Minibinder substitutions against a Ferrimonas balearica N-acetyltransferase domain protein

A loop phenylalanine was the most distinctive residue of this site, which lay on an N-acetyltransferase domain-containing protein from Ferrimonas balearica. Around it were proline-rich loops and short helical stretches. All structures and binding effects described here were model predictions, and experiments might show something different.

Target sequence, possibly one domain of the protein: MFFTTARLTLRPVLPEDTSWLPALRDAPSVLDLSQFDSRLPPSVVLDSMGECIGLVLIWPSAPSLWRIEFLLLDSARGQGYAQEMVRAWGHRFQQLCPGDNLEAHLQEGDEAALKVLRFAGFEPCGAGRYCLGGGL

Starting minibinder, 67 residues: SFLLGLVSGMPDELRANDFRILVASHVSMYMNAHGIKSYKDLPKEKKDMLQEAIDVYEEYMEKKRRQ

Modelled complex:
Amino acid sequence: MFFTTARLTLRPVLPEDTSWLPALRDAPSVLDLSQFDSRLPPSVVLDSMGECIGLVLIWPSAPSLWRIEFLLLDSARGQGYAQEMVRAWGHRFQQLCPGDNLEAHLQEGDEAALKVLRFAGFEPCGAGRYCLGGGL
Amino acid sequence: SFLLGLVSGMPDELRANDFRILVASHVSMYMNAHGIKSYKDLPKEKKDMLQEAIDVYEEYMEKKRRQ
């Protein structure tokens, strides 16, 4: 899937991304291939200069429930990119998967991620979980 | 195969989870190109090939860690 925000472009992960993915400080979550859906591939985040700055993972975790994880390079933090990306992706998700819920898991004390999730319209939905839902 | 050739060309610093992400993206694009909506509907041969690529890469990384 390919889409843009004011400053960002999102595209599927490609083989050439192996050159920069190791620069992400945190390893992405372990993924079960049986969980992936053709509508929402793992996606790279590009800035306005075309530089790769981050990764978005989205996958179904239960019936009508999806999980999101987002990672940025340290050098790309502090510029509102995560807020812009997650909010835009949340709106896109609601269009693609109406009636489904999207959840993020928040590490204890991660105030930066909390700010991002709140800006994107996520609300608490359990211990350490934040949800964006179309629960009609 | 294509995926096995890809494994042999991977950078030494690529983590196993990074490789799984690459495989997942390939799977999503393959499914989209072939009109397959769910992973469980992939041919068994394709699923086995994908898992083999992951297993081969993870074994390679384990061997390198021991050196």

The binder initially laid its second helix across the site, with further contacts from the flanking loops and the third helix. Each candidate carried one binder substitution and was compared with the working design, the best one up to that point.

1. Y39Q weakened predicted binding. The tyrosine, in the loop after the binder's second helix, had packed against target L33 and S34, whereas the glutamine candidate could not be placed confidently on the target. A flexible polar side chain may have been a poor cover for that leucine. The starting sequence remained the working design.

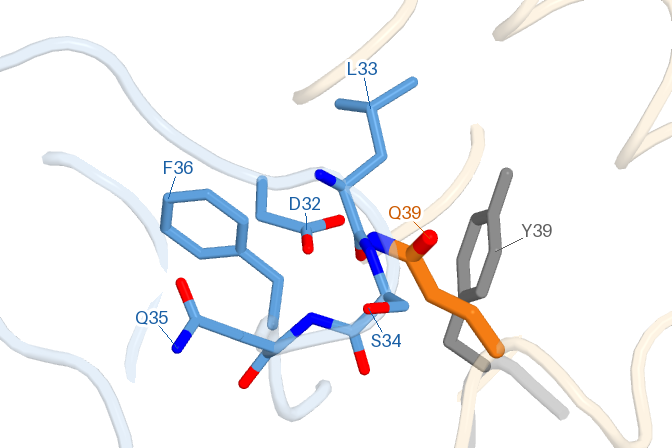
Y39Q beside target L33, S34 and F36, with the old side chain in gray, the new one in orange and target residues in blue. Each close-up shows one of several predicted models, with close polar atoms joined by dashes; the text goes by what most predictions agree on, which may be fewer bonds.

2. E13Y left predicted binding about the same. Both glutamate and tyrosine rested on target P22 from the second helix. Elsewhere, binder R20 reached target V30 and binder S28 hydrogen-bonded to the backbone of target S38, without a net benefit. The glutamate stayed.

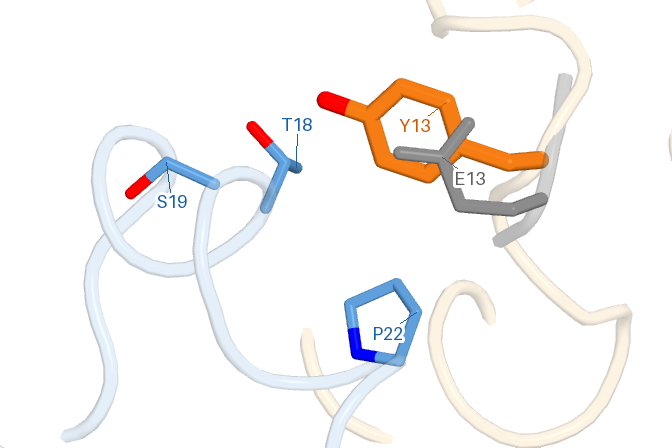
E13Y with target T18, S19 and P22.

3. With A24N, the modelled interface deteriorated. The alanine sat midway along the second helix, against target F36 and P42, and no reliable binding arrangement emerged with asparagine. A larger, polar group probably fitted badly between those nonpolar rings. Alanine was retained.

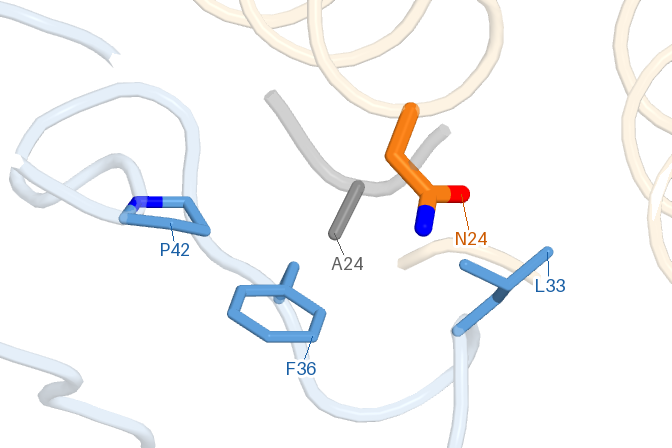
A24N with target L33, F36 and P42.

4. L50I gave a predicted gain and entered the working design. This third-helix position only grazed target L33, before and after. New hydrogen bonds appeared elsewhere, from binder S28 and the I36 backbone to target S38, and between the backbones of binder Y39 and target F36. The branched isoleucine may have acted indirectly, by adjusting how the binder's helices and loop sat together.

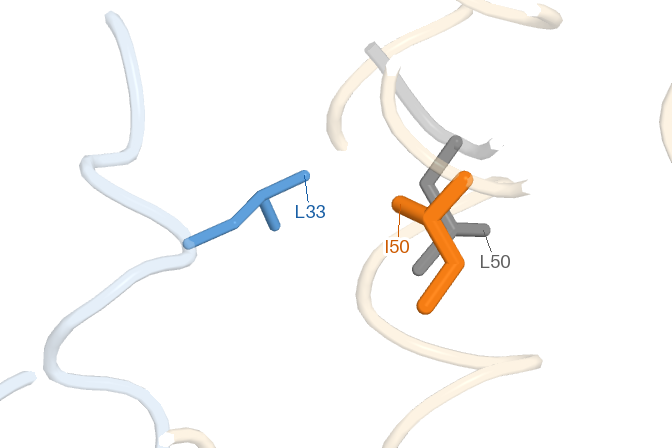
L50I near target L33.

5. Y39L produced a large predicted loss and was discarded. The tyrosine had packed on target L33 and S34 while its backbone bonded to F36; with leucine, the binder's placement became uncertain. Leucine can make the same backbone bond, so in this design the ring's shape or reach may have mattered.

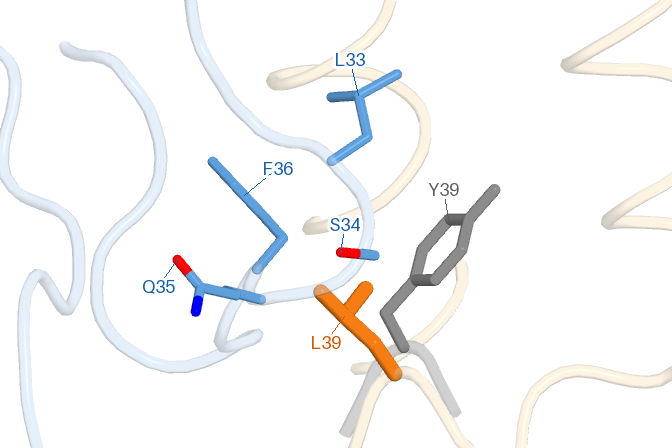
Y39L with target L33, S34, Q35 and F36.

6. R15F greatly underperformed in silico and was dropped. From the start of the second helix, the arginine had hydrogen-bonded to the backbone of target L21 and L24 and leaned on A27. A phenylalanine side chain cannot donate such bonds, which may explain why the candidate had no dependable pose.

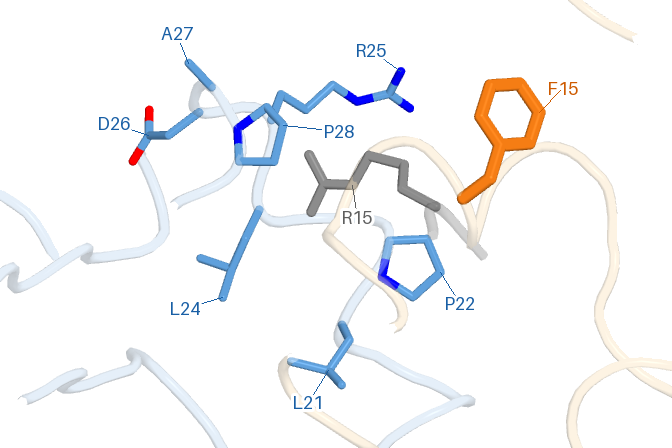
R15F with target L21, L24 and A27.

7. Predicted binding was much weaker with L14E. The second-helix leucine had covered target T18 and P22, and the glutamate version found no convincing position on the target. Shielding a charge from water against this largely nonpolar patch was probably costly. Leucine was kept.

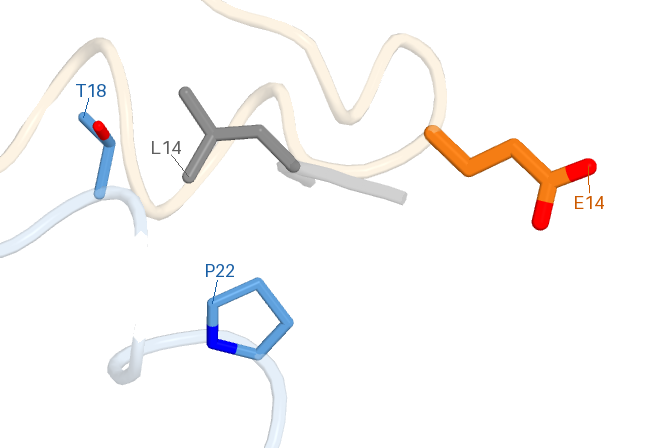
L14E with target T18 and P22.

8. S28A improved the modelled interface and was carried forward. The serine, late in the second helix, had touched target F36 and P41 and hydrogen-bonded to the S38 backbone. Alanine kept only the P41 contact, and the backbone bond between binder Y39 and target F36 also disappeared. Alanine's helix preference and easier burial beside a proline may have outweighed these losses.

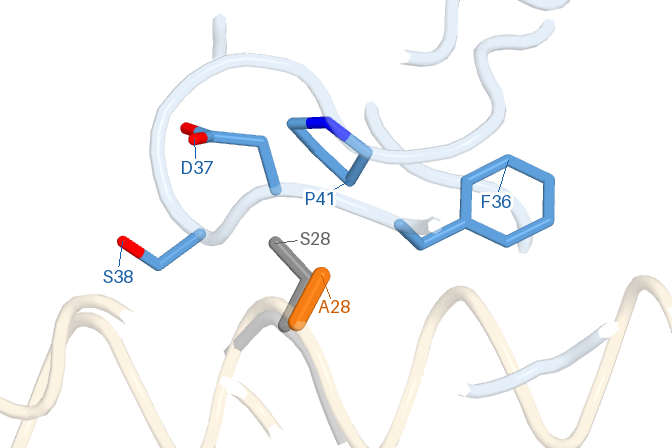
S28A with target F36, S38 and P41.

9. D18N caused a large predicted loss and was rejected. The second-helix aspartate had only brushed target L21 and P22, yet the asparagine candidate lacked a trustworthy pose. Those faint contacts did not explain so large an effect from a residue of similar size.

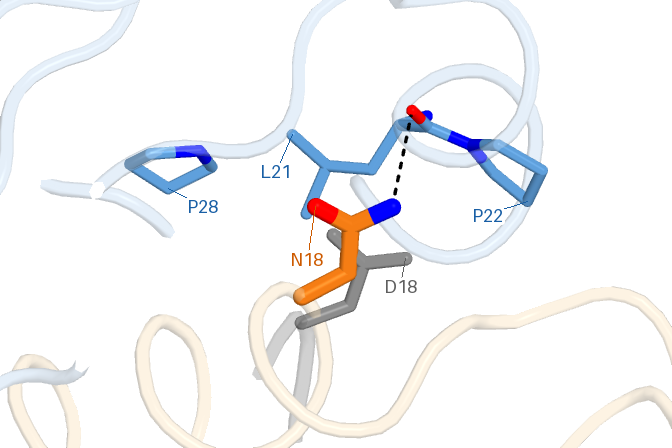
D18N with target L21, P22 and P28.

10. The modelled interface deteriorated sharply with L22R, which was set aside. Leucine had packed from the second helix onto target L14 and P15; with arginine, the model could not settle on a binding arrangement. A long, charged side chain was presumably ill suited to that hydrophobic pair.

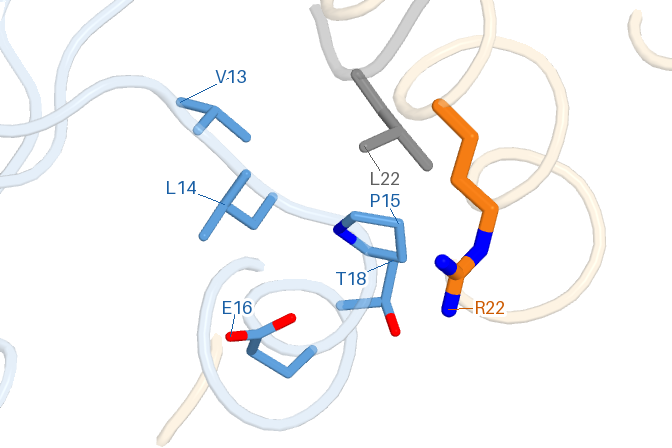
L22R with target L14, P15 and T18.

11. F2Y outperformed the working design in silico and replaced it. Either ring, on the binder's first helix, made only glancing contact with target P15, and binder V23 lost its packing on target L33. The contacts offered no clear reason why the added hydroxyl helped.

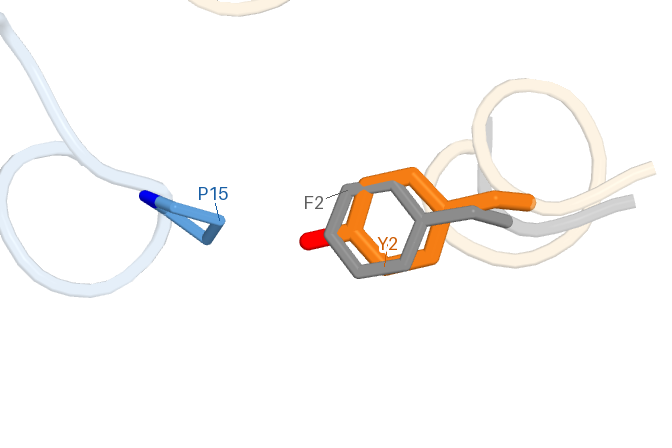
F2Y near target P15.

12. Y39L, now tested alongside S28A and F2Y, made predicted binding far weaker. In the working design, the tyrosine lay on target L33 and S34 and once more had its backbone bond to F36. The leucine candidate could not be positioned reliably, suggesting that this loop arrangement still depended on tyrosine, which was kept.

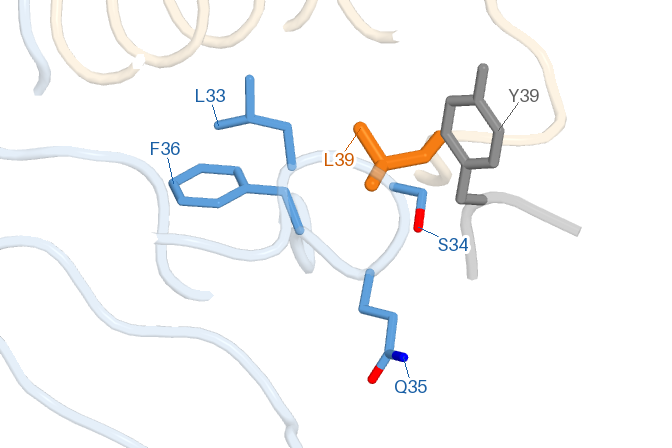
Y39L beside target L33, S34 and F36.

13. K46M brought a predicted loss and was not adopted. Neither lysine nor methionine at this third-helix position touched the target consistently, so the contacts did not account for the result. Removing a charge might have affected the binder itself.

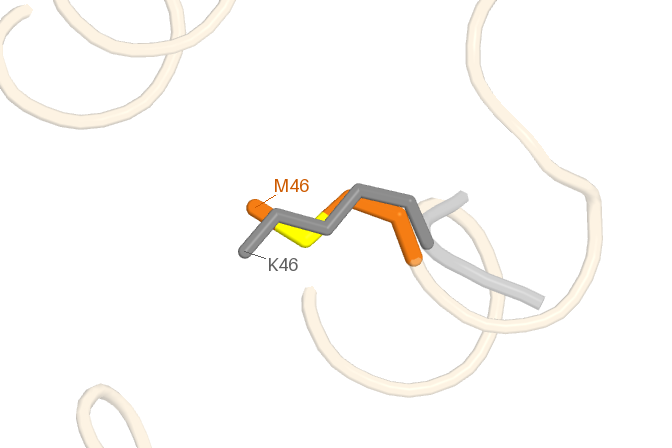
K46M, with no target residue close enough to be drawn.

14. With R15W, predicted binding was much weaker. The arginine was by then bonding to the backbone of target L24 and D26 and packing on A27, while tryptophan left the pose unresolved. A rigid ring system probably could not reproduce arginine's reach and multiple hydrogen-bond donors. Arginine stayed.

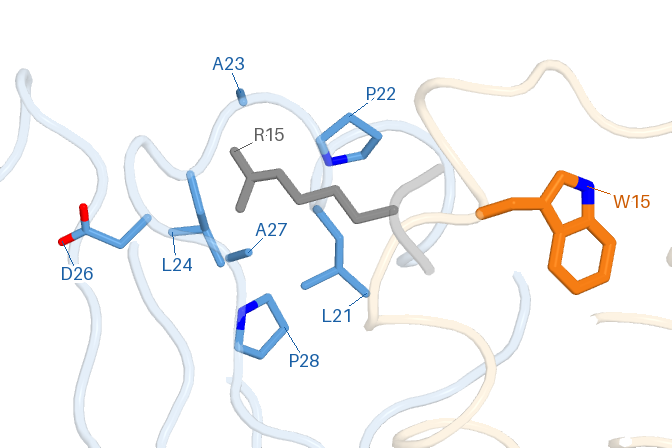
R15W with target L24, D26 and A27.

15. R15A underperformed in silico and was also left out. Alanine made no lasting target contact, giving up the bonds to target L24 and D26 and the packing on A27. The loss was smaller than with either aromatic, which suggested that missing hydrogen bonds carried one cost and ill-fitting bulk another.

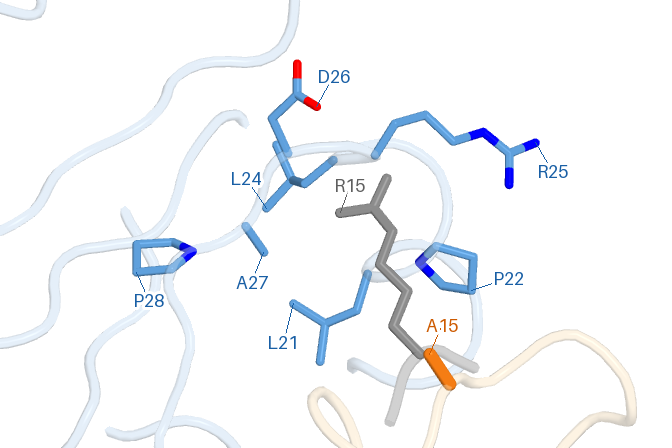
R15A with target L24, D26 and A27.

16. D18I strengthened predicted binding and joined the working design. Aspartate had skimmed target L21 and P28, whereas isoleucine packed against L21 and P22. The surroundings shifted too: binder M10 gained target P22 and binder L22 gained T18, while binder P11 and L14 left T18 and E13 left P22. Taken with D18N, this suggested that nonpolar packing helped here and that simply removing the charge did not.

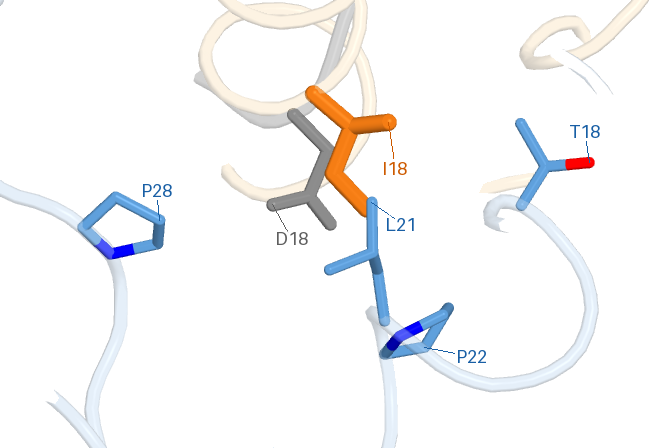
D18I with target T18, L21, P22 and P28.

17. E13V made no real difference to predicted binding. The glutamate now packed on target A27, which the shorter valine scarcely reached, and binder Y39 picked up a contact with target S34. As with E13Y, the position appeared tolerant, and the working design was unchanged.

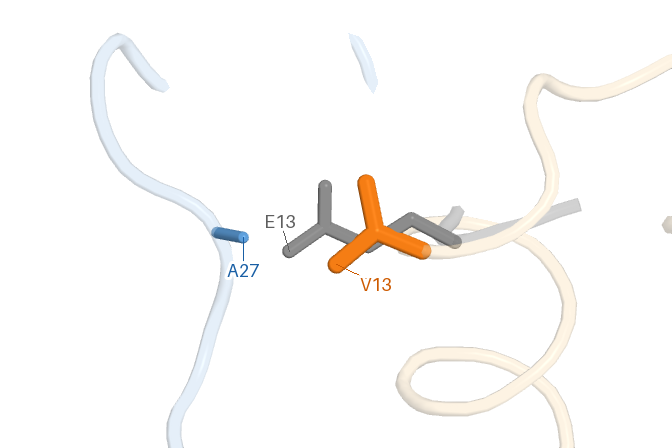
E13V near target A27.

18. Y2A led to a large predicted loss and was discarded. Although the tyrosine had hardly touched target P15, the alanine candidate had no well-defined pose. Since phenylalanine and tyrosine were both accommodated, a large ring here may have supported the binder's own structure.

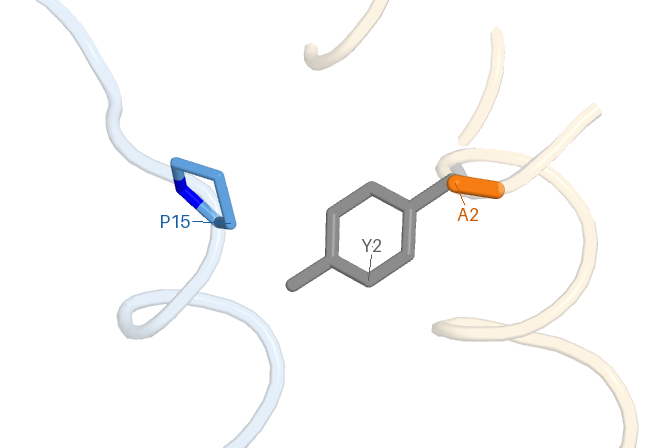
Y2A near target P15.

19. Y39L, this time in the design containing D18I, gave a predicted gain and was kept. Tyrosine had no consistent target contact in that design, while leucine packed on target S34 and F36. Binder N17 gained packing on target A27, and binder A24 on L31 and W59, as binder I21 lost P42 and L57. Only D18I distinguished this background from that of candidate 12, so it may have shifted the binder enough to make tyrosine dispensable and let leucine fit.

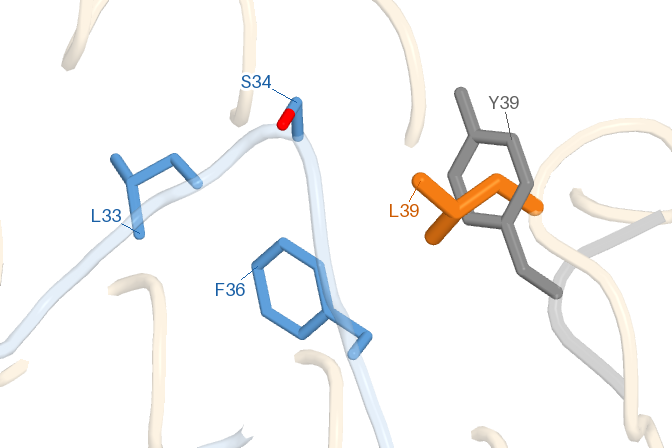
Y39L with target L33, S34 and F36.

The best design overall was candidate 19, carrying F2Y/D18I/S28A/Y39L/L50I. Its predicted binding was far stronger than that of the starting design, and its interface was modelled with confidence.

Final sequence: SYLLGLVSGMPDELRANIFRILVASHVAMYMNAHGIKSLKDLPKEKKDMIQEAIDVYEEYMEKKRRQ

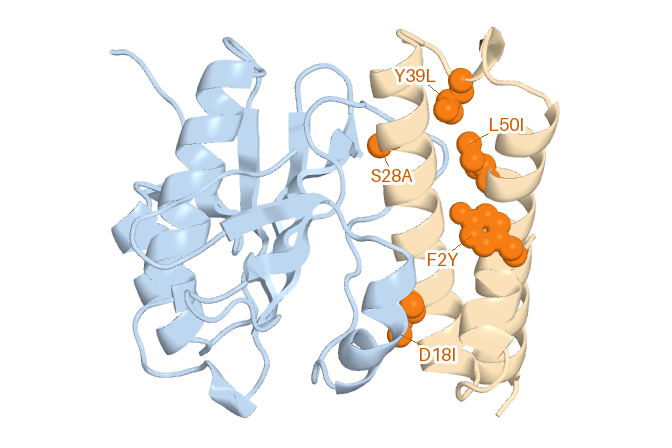
The whole final complex, with the target in pale blue, the binder in pale orange and side chains that differ from the start as orange spheres.

The predictions favored a mostly nonpolar face on the binder's second helix. Binder M10, L14, I18 and L22 covered the patch formed by target T18, L21 and P22, and introducing charge at 14 or 22 was heavily penalized in the model. Alanine suited position 24, against target L31, P42 and W59, and position 28, against P41; both were preferred to the polar alternatives tested. Binder V27, M31, L39 and I50 packed around target F36, with I50 and I54 on L33. Binder I21 lay on target V13 and P28, while R20 and S25 hydrogen-bonded to the backbone of target L31 and V13, although those three binder positions were never varied.

Beyond that face, the predictions favored an aromatic at binder position 2, preferably tyrosine, and lysine over methionine at 46. Arginine was preferred at 15, where aromatics were especially costly, even though it was not among the final design's contacts. Position 13 tolerated both replacements tried. The model disfavored asparagine at 18 and glutamine at 39, and it favored leucine at 39 only once isoleucine occupied 18, so that loop position had to be matched to the rest of the interface.